The target is a bacterial transposase of the IS200/IS605 family.

Target sequence: MHSFTGCLVHCVWSTKNRETCLSPDLRERLWPYLGGIAKRNQMKTLAIGGASDHVHILLSLPATSSVAKAMQLLKGNSSKWIREIFPTMHSFGWQALAQNKESLICRVRQLYGGT

Starting binder sequence: NKKVEIYNILVEIAKTESEKEAALLLAVALKKNGLFDEKQEKKLEKLYGKEEAERKMKKEEEGGVYPVPKEDFEQ

Every structure and binding effect described here is predicted by computation, not measured.

## Candidate 1

Q: The binder's Leu26 rests on target Leu58, and its Gly63 backbone hydrogen-bonds to target Arg27. True or false: L26F/G63E changes predicted binding very little.

A: False; it improves greatly, making this the best design so far. Phe26 spans target Leu46 and Leu58, while Glu63 keeps the backbone bond, forms a salt bridge with Arg27 and touches target Ala51. Fuller hydrophobic packing and charge pairing may both contribute.

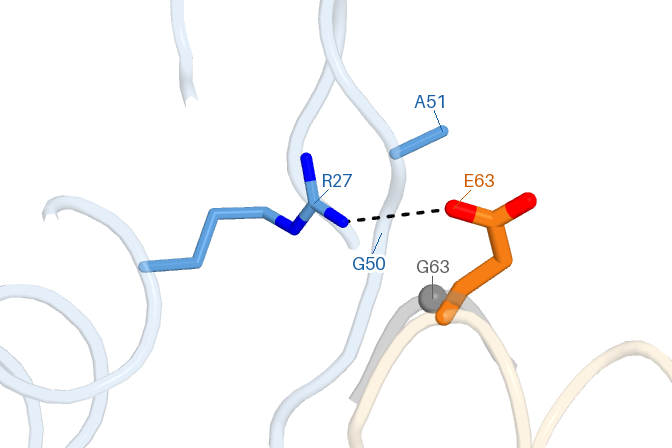
G63E beside target Arg27, Gly50 and Ala51, with the old side chain gray, the new one orange and target residues blue. Here and below, any dashes link polar atoms that lie close in one sampled model; some don't hold up in repeat predictions, and the text doesn't count them.

## Candidate 2

Q: Binder Ser18 hydrogen-bonds to target His10 and Ser103, and binder Ala29 touches target Ala47. Does predicted binding go down after S18H/A29S?

A: Yes, it goes down. His18 keeps the bonds to His10 but not Ser103, and Ser29 bonds to the target's Leu46 backbone. Losses elsewhere may outweigh that gain: binder Glu60 no longer bonds to target His56, and the salt bridge to target Arg27 breaks.

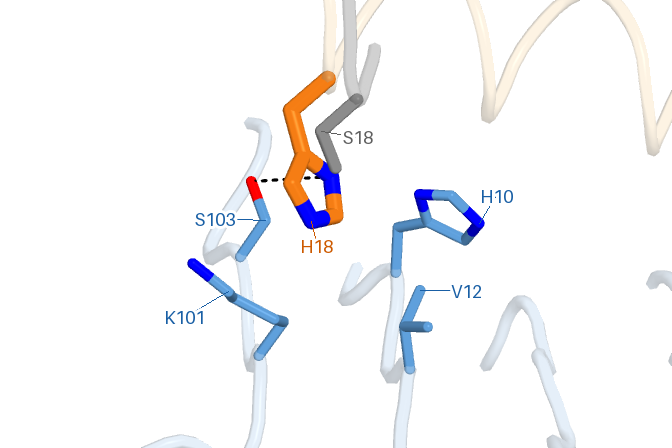
S18H beside target His10, Val12, Lys101 and Ser103.

## Candidate 3

Q: Binder Ile9 grazes target Val108. Binder Tyr66 lies against target Trp31, Pro32 and Ile48, bonding backbone to backbone with Ile48. Is I9D/Y66W predicted to be neutral?

A: Yes, about neutral, and it is not kept. Asp9 forms salt bridges with target Arg107 and Arg109, and Trp66 extends the ring's contacts to target Gly35 and Thr45. Binder Ile13 leaves target Cys106, which may offset these additions.

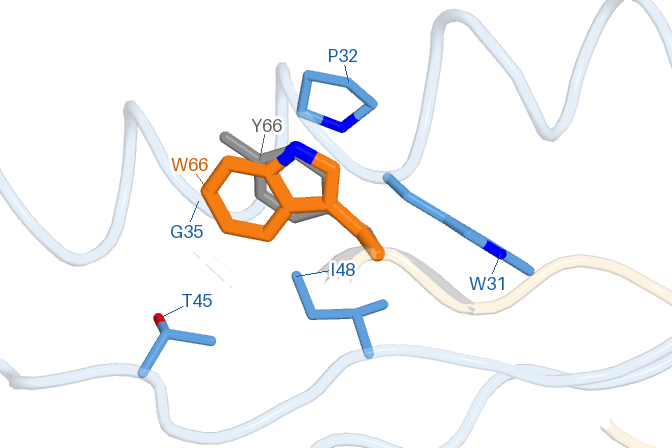
Y66W beside target Trp31, Pro32, Gly35, Thr45 and Ile48.

## Candidate 4

Q: Binder Ser18 bonds to target His10 and Ser103. Binder Glu21 and Val65 only brush the target, and Lys39 makes no lasting contact. Any predicted benefit from S18D/E21A/K39S/V65I?

A: None; it is a large liability, and no reliable complex emerges. A charged Asp18 might disturb the hydrogen bonding around His10, but the four mutations cannot be separated.

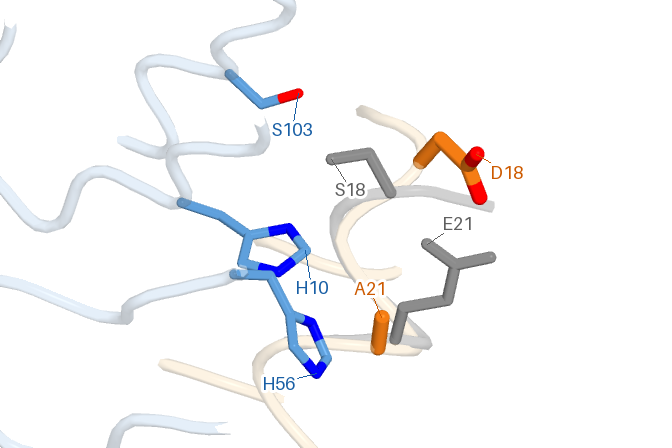
S18D and E21A laid onto the earlier pose, near target His10, His56 and Ser103.

## Candidate 5

Q: Binder Glu19 touches target Ile105, Tyr66 covers the target's Trp31 patch, Asp72 pairs with target Lys39, and Phe73 meets target Leu46. True or false: with E19M/Y66D/D72E/F73L, predicted binding falls below that of the best design so far.

A: True, far below, with no dependable placement of the binder. Removing two aromatic rings from hydrophobic surfaces, and replacing one with a charge, is a plausible cause.

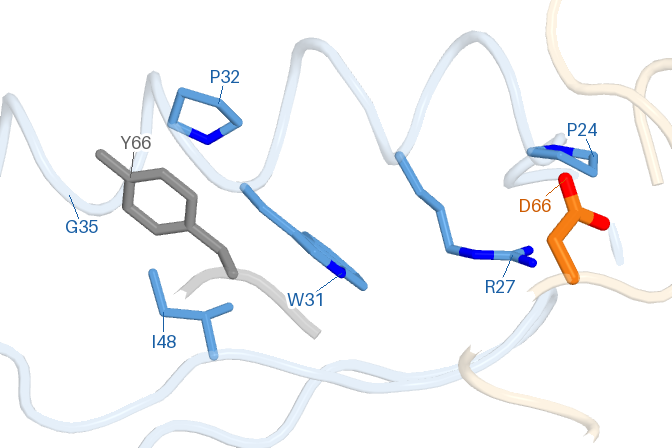
Y66D laid onto the earlier pose, near target Pro24, Arg27, Trp31, Pro32, Gly35 and Ile48.

## Candidate 6

Q: Binder Ser18 bonds to target His10 and Ser103, and binder Phe26 covers target Leu46 and Leu58. Is the S18T/F26L variant predicted to bind more tightly?

A: No, much more weakly. Thr18 keeps only its backbone bond to His10, and the salt bridge to target Arg27 disappears. Leu26 reaches both leucines but probably covers them less fully than the ring.

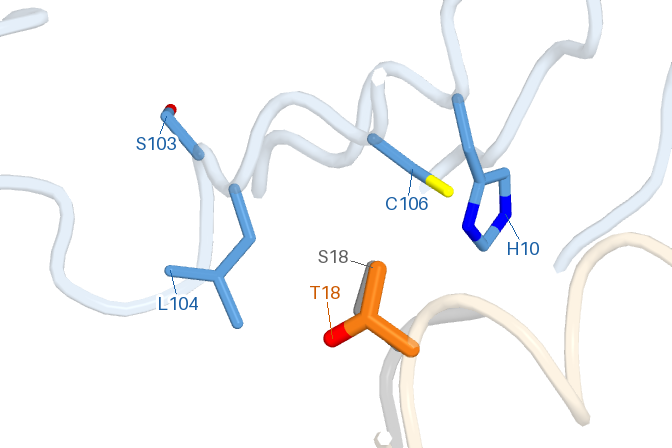
S18T beside target His10, Ser103, Leu104 and Cys106.

## Candidate 7

Q: Binder Leu25 nestles against target Ala47, Ile48 and His56, and binder Phe73 touches target Leu46. True or false: L25F/F73W hardly changes predicted binding.

A: False; it deteriorates sharply. Phe25 touches more of the target, but Trp73 loses its hold, and binder Glu60 and Glu63 lose their bonds to target His56 and Arg27. The bulkier residue 25 may wedge the binder's fourth helix away.

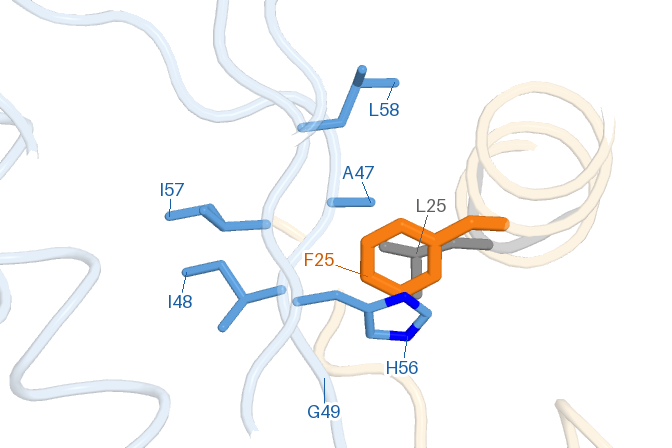
L25F beside target Ala47, Ile48, Gly49, His56, Ile57 and Leu58.

## Candidate 8

Q: The binder's Tyr66 lies on target Trp31, Pro32 and Ile48, and its Phe73 on target Leu46. Does Y66E/F73Y lower predicted binding?

A: Yes, greatly. Glu66 keeps the backbone bond to Ile48 but packs only against Trp31, while Tyr73 leaves Leu46 and just skims target Lys44. Both hydrophobic spots probably suit the more polar replacements poorly.

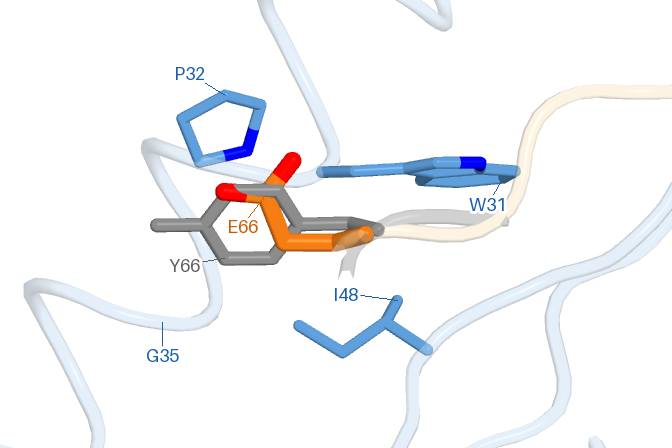
Y66E beside target Trp31, Pro32, Gly35 and Ile48.

## Candidate 9

Q: Binder Phe26 covers target Leu46 and Leu58, while binder Phe36 has no stable target contact. Is F26L/F36Y neutral for predicted binding?

A: No, it is detrimental. Leu26 still meets both leucines and Tyr36 stays off the interface, but the hydrogen bond to target His56 and the salt bridge to target Arg27 are lost. Together with candidate 6, this suggests that the ring at 26 helps seat the binder, though neither tests it alone.

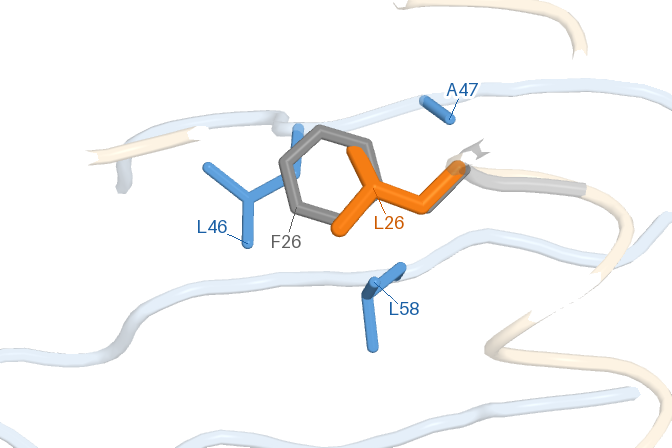
F26L beside target Leu46, Ala47 and Leu58.

## Candidate 10

Q: Binder Lys3 has no regular target partner, Ser18 bonds to target His10 and Ser103, Ala29 touches target Ala47, and Glu63 pairs with target Arg27. Any predicted benefit from K3L/S18H/A29S/E63Q?

A: Yes, and it becomes the best design so far. Leu3 brushes target Leu46, His18 keeps the backbone bond to His10 and meets target Lys101, and Ser29 bonds to the Leu46 backbone. Gln63 hydrogen-bonds to Arg27 in place of the salt bridge. Since S18H/A29S alone fared worse, K3L, E63Q or both appear to tip the balance.

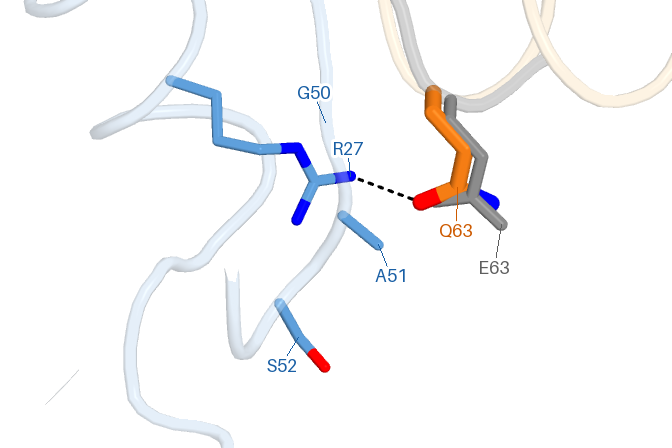
E63Q beside target Arg27, Gly50, Ala51 and Ser52.

## Candidate 11

Q: Neither Val4 nor Lys70 of the binder touches the target consistently. True or false: with V4I/K70V, predicted binding is poorer than for the best design so far.

A: False; it is better, and both mutations are carried forward. Neither new residue engages the target, so the contacts do not explain the gain.

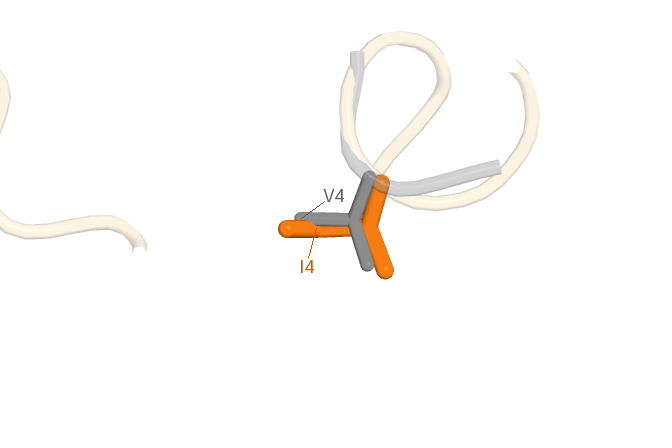
V4I, with no target residue close enough to be drawn.

## Candidate 12

Q: Binder Leu3 grazes target Leu46, and Glu5 has no steady partner. Binder Leu25 sits on target Ala47 and His56, and Phe73 on target Lys44 and Leu46. Is L3N/E5D/L25N/F73L predicted to tighten binding?

A: No; binding is far weaker, and the binder shifts position. Asn25 only skims target His10, Leu73 detaches, and hydrogen bonds from binder His18 and Gln63 are lost. Giving up hydrophobic support at 25 and 73 probably lets the binder slide.

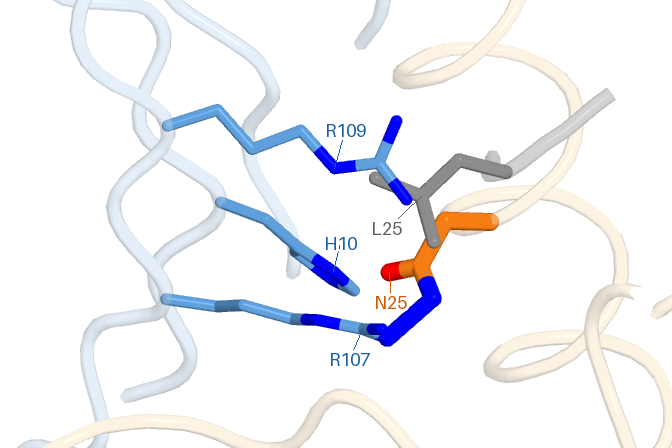
L25N, with the old binder laid onto the new pose, near target His10, Arg107 and Arg109.

## Candidate 13

Q: Binder Glu5 makes no lasting target contact, while binder Gln63 bonds to target Arg27 and touches target Ala51. True or false: E5N/Q63Y changes predicted binding very little.

A: True, and it is not adopted. Tyr63 keeps the backbone bond and lies against target Arg27, Gly50 and Ala51. That packing may compensate for the lost side-chain hydrogen bond.

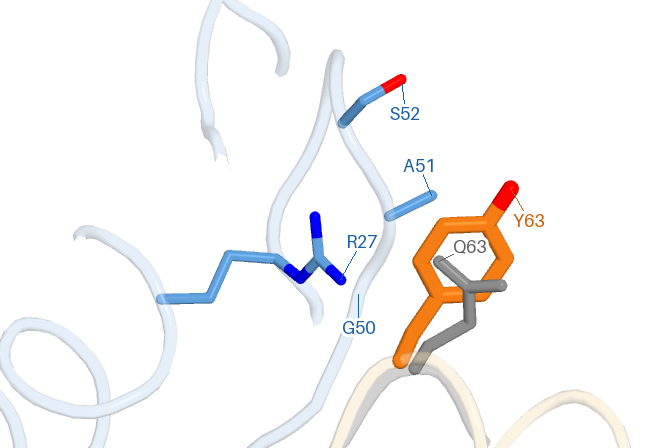
Q63Y beside target Arg27, Gly50, Ala51 and Ser52.

## Candidate 14

Q: Binder Glu51 has no stable target contact, and binder Glu60 hydrogen-bonds to target His56. Does predicted binding drop after E51K/E60Y?

A: Yes, it drops. Lys51 stays out of contact, Tyr60 leans on His56 without bonding, and binder Gln63 loses its side-chain bond to target Arg27. A new salt bridge from binder Asp72 to target Lys39 apparently cannot make up for this.

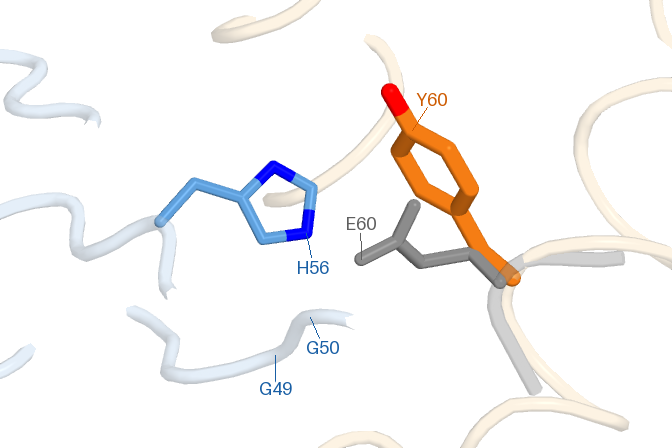
E60Y beside target Gly49, Gly50 and His56.

## Candidate 15

Q: Binder Glu19 touches target Leu104, Glu21 grazes target His10, Ala22 rests against that histidine, and Tyr66 covers the target's Trp31 patch. Is E19D/E21G/A22L/Y66F predicted to be neutral?

A: No, it is strongly detrimental. Phe66 keeps the tyrosine's contacts, but Asp19 leaves Leu104. Leu22 reaches target Leu58 and Leu104, while binder His18 loses its hydrogen bonds to His10. Leu22 may crowd the histidines apart, and Gly21 may loosen the helix.

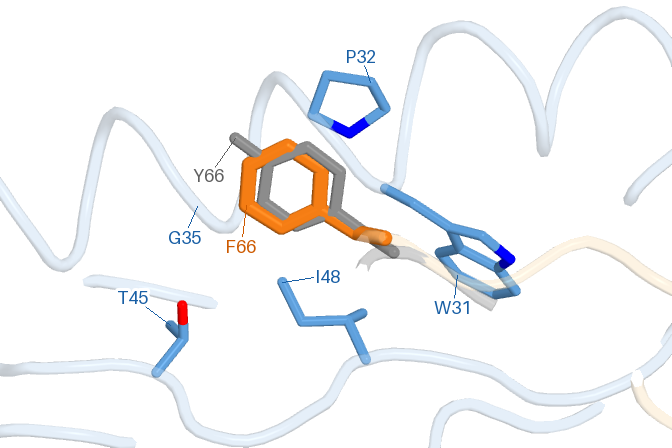
Y66F beside target Trp31, Pro32, Gly35, Thr45 and Ile48.

## Candidate 16

Q: Binder Glu5 has no steady partner, Ala22 rests on target His10, Gly64 bonds through its backbone to target Trp31, and Phe73 meets target Lys44 and Leu46. Any predicted benefit from E5L/A22W/G64L/F73Y?

A: None; it is a severe liability, and no trustworthy arrangement is found. Tryptophan may not fit at 22, and leucine may distort the loop at 64, but neither is tested alone.

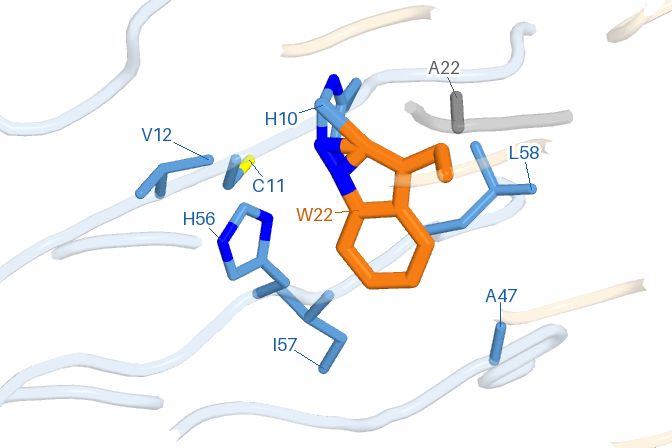
A22W near target His10, Cys11, Val12, Ala47, His56, Ile57 and Leu58.

## Candidate 17

Q: Binder Ala22 touches target His10, and binder Leu25 touches target Ala47 and His56. True or false: A22V/L25I is predicted to bind less well than the best design so far.

A: True, much less well. Val22 adds contacts with target Leu58 and Ile105, but Ile25 leaves Ala47, and binder His18 and Glu60 lose their bonds to His10 and His56. Both new side chains branch close to the backbone, which may keep this helix from settling against the target.

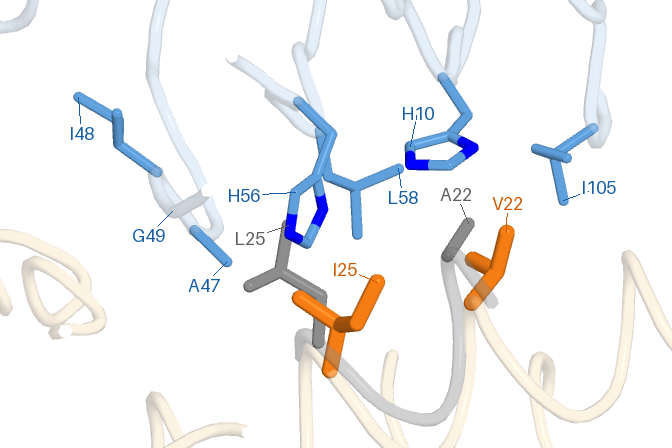
L25I and A22V beside target His10, Ala47, Ile48, Gly49, His56, Leu58 and Ile105.

## What the predictions favor

The best design overall is candidate 11, carrying K3L/V4I/S18H/L26F/A29S/G63Q/K70V. It is predicted to bind far better than the start, with a confidently modelled interface.

Final binder sequence: NKLIEIYNILVEIAKTEHEKEAALLFAVSLKKNGLFDEKQEKKLEKLYGKEEAERKMKKEEEQGVYPVPVEDFEQ

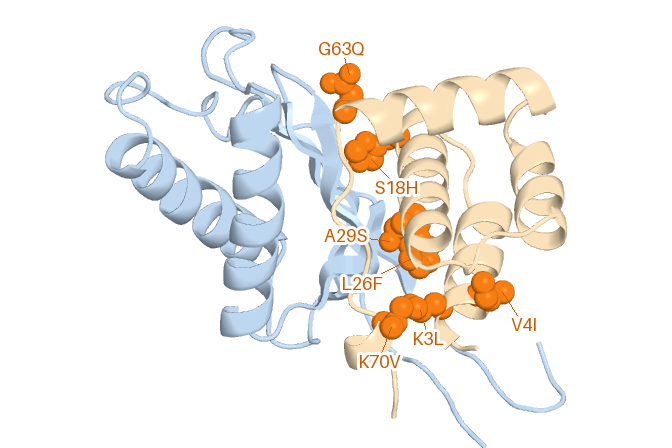
The final complex, with the target pale blue, the binder pale orange and side chains that differ from the start as orange spheres.

Because mutations came in groups, preferences at single positions are inferences. The predictions favor a second helix that fits closely against the target's strands: small Ala22 at target His10, Leu25 at target Ala47 and His56, and aromatic Phe26 over target Leu46 and Leu58. Along this helix, His18 and Ser29 add hydrogen bonds to the target's His10 and Leu46, though they pay off only alongside other mutations.

In the binder's fourth helix, the predictions favor Glu60 bonding to target His56. Position 63 is more tolerant: glutamate, glutamine and tyrosine all keep the backbone bond to target Arg27. The binder's tail does best with tyrosine or tryptophan at 66, over target Trp31, Pro32 and Ile48, and with Phe73 against target Leu46.

The changes to avoid, judging by the variants that carry them, are larger residues at binder position 22, acidic ones at 66, aspartate or threonine at 18, and replacements for Leu25, Phe26 or Phe73. Extra contacts bring no predicted benefit in the candidates that also lose the hydrogen bonds to target His10 or His56.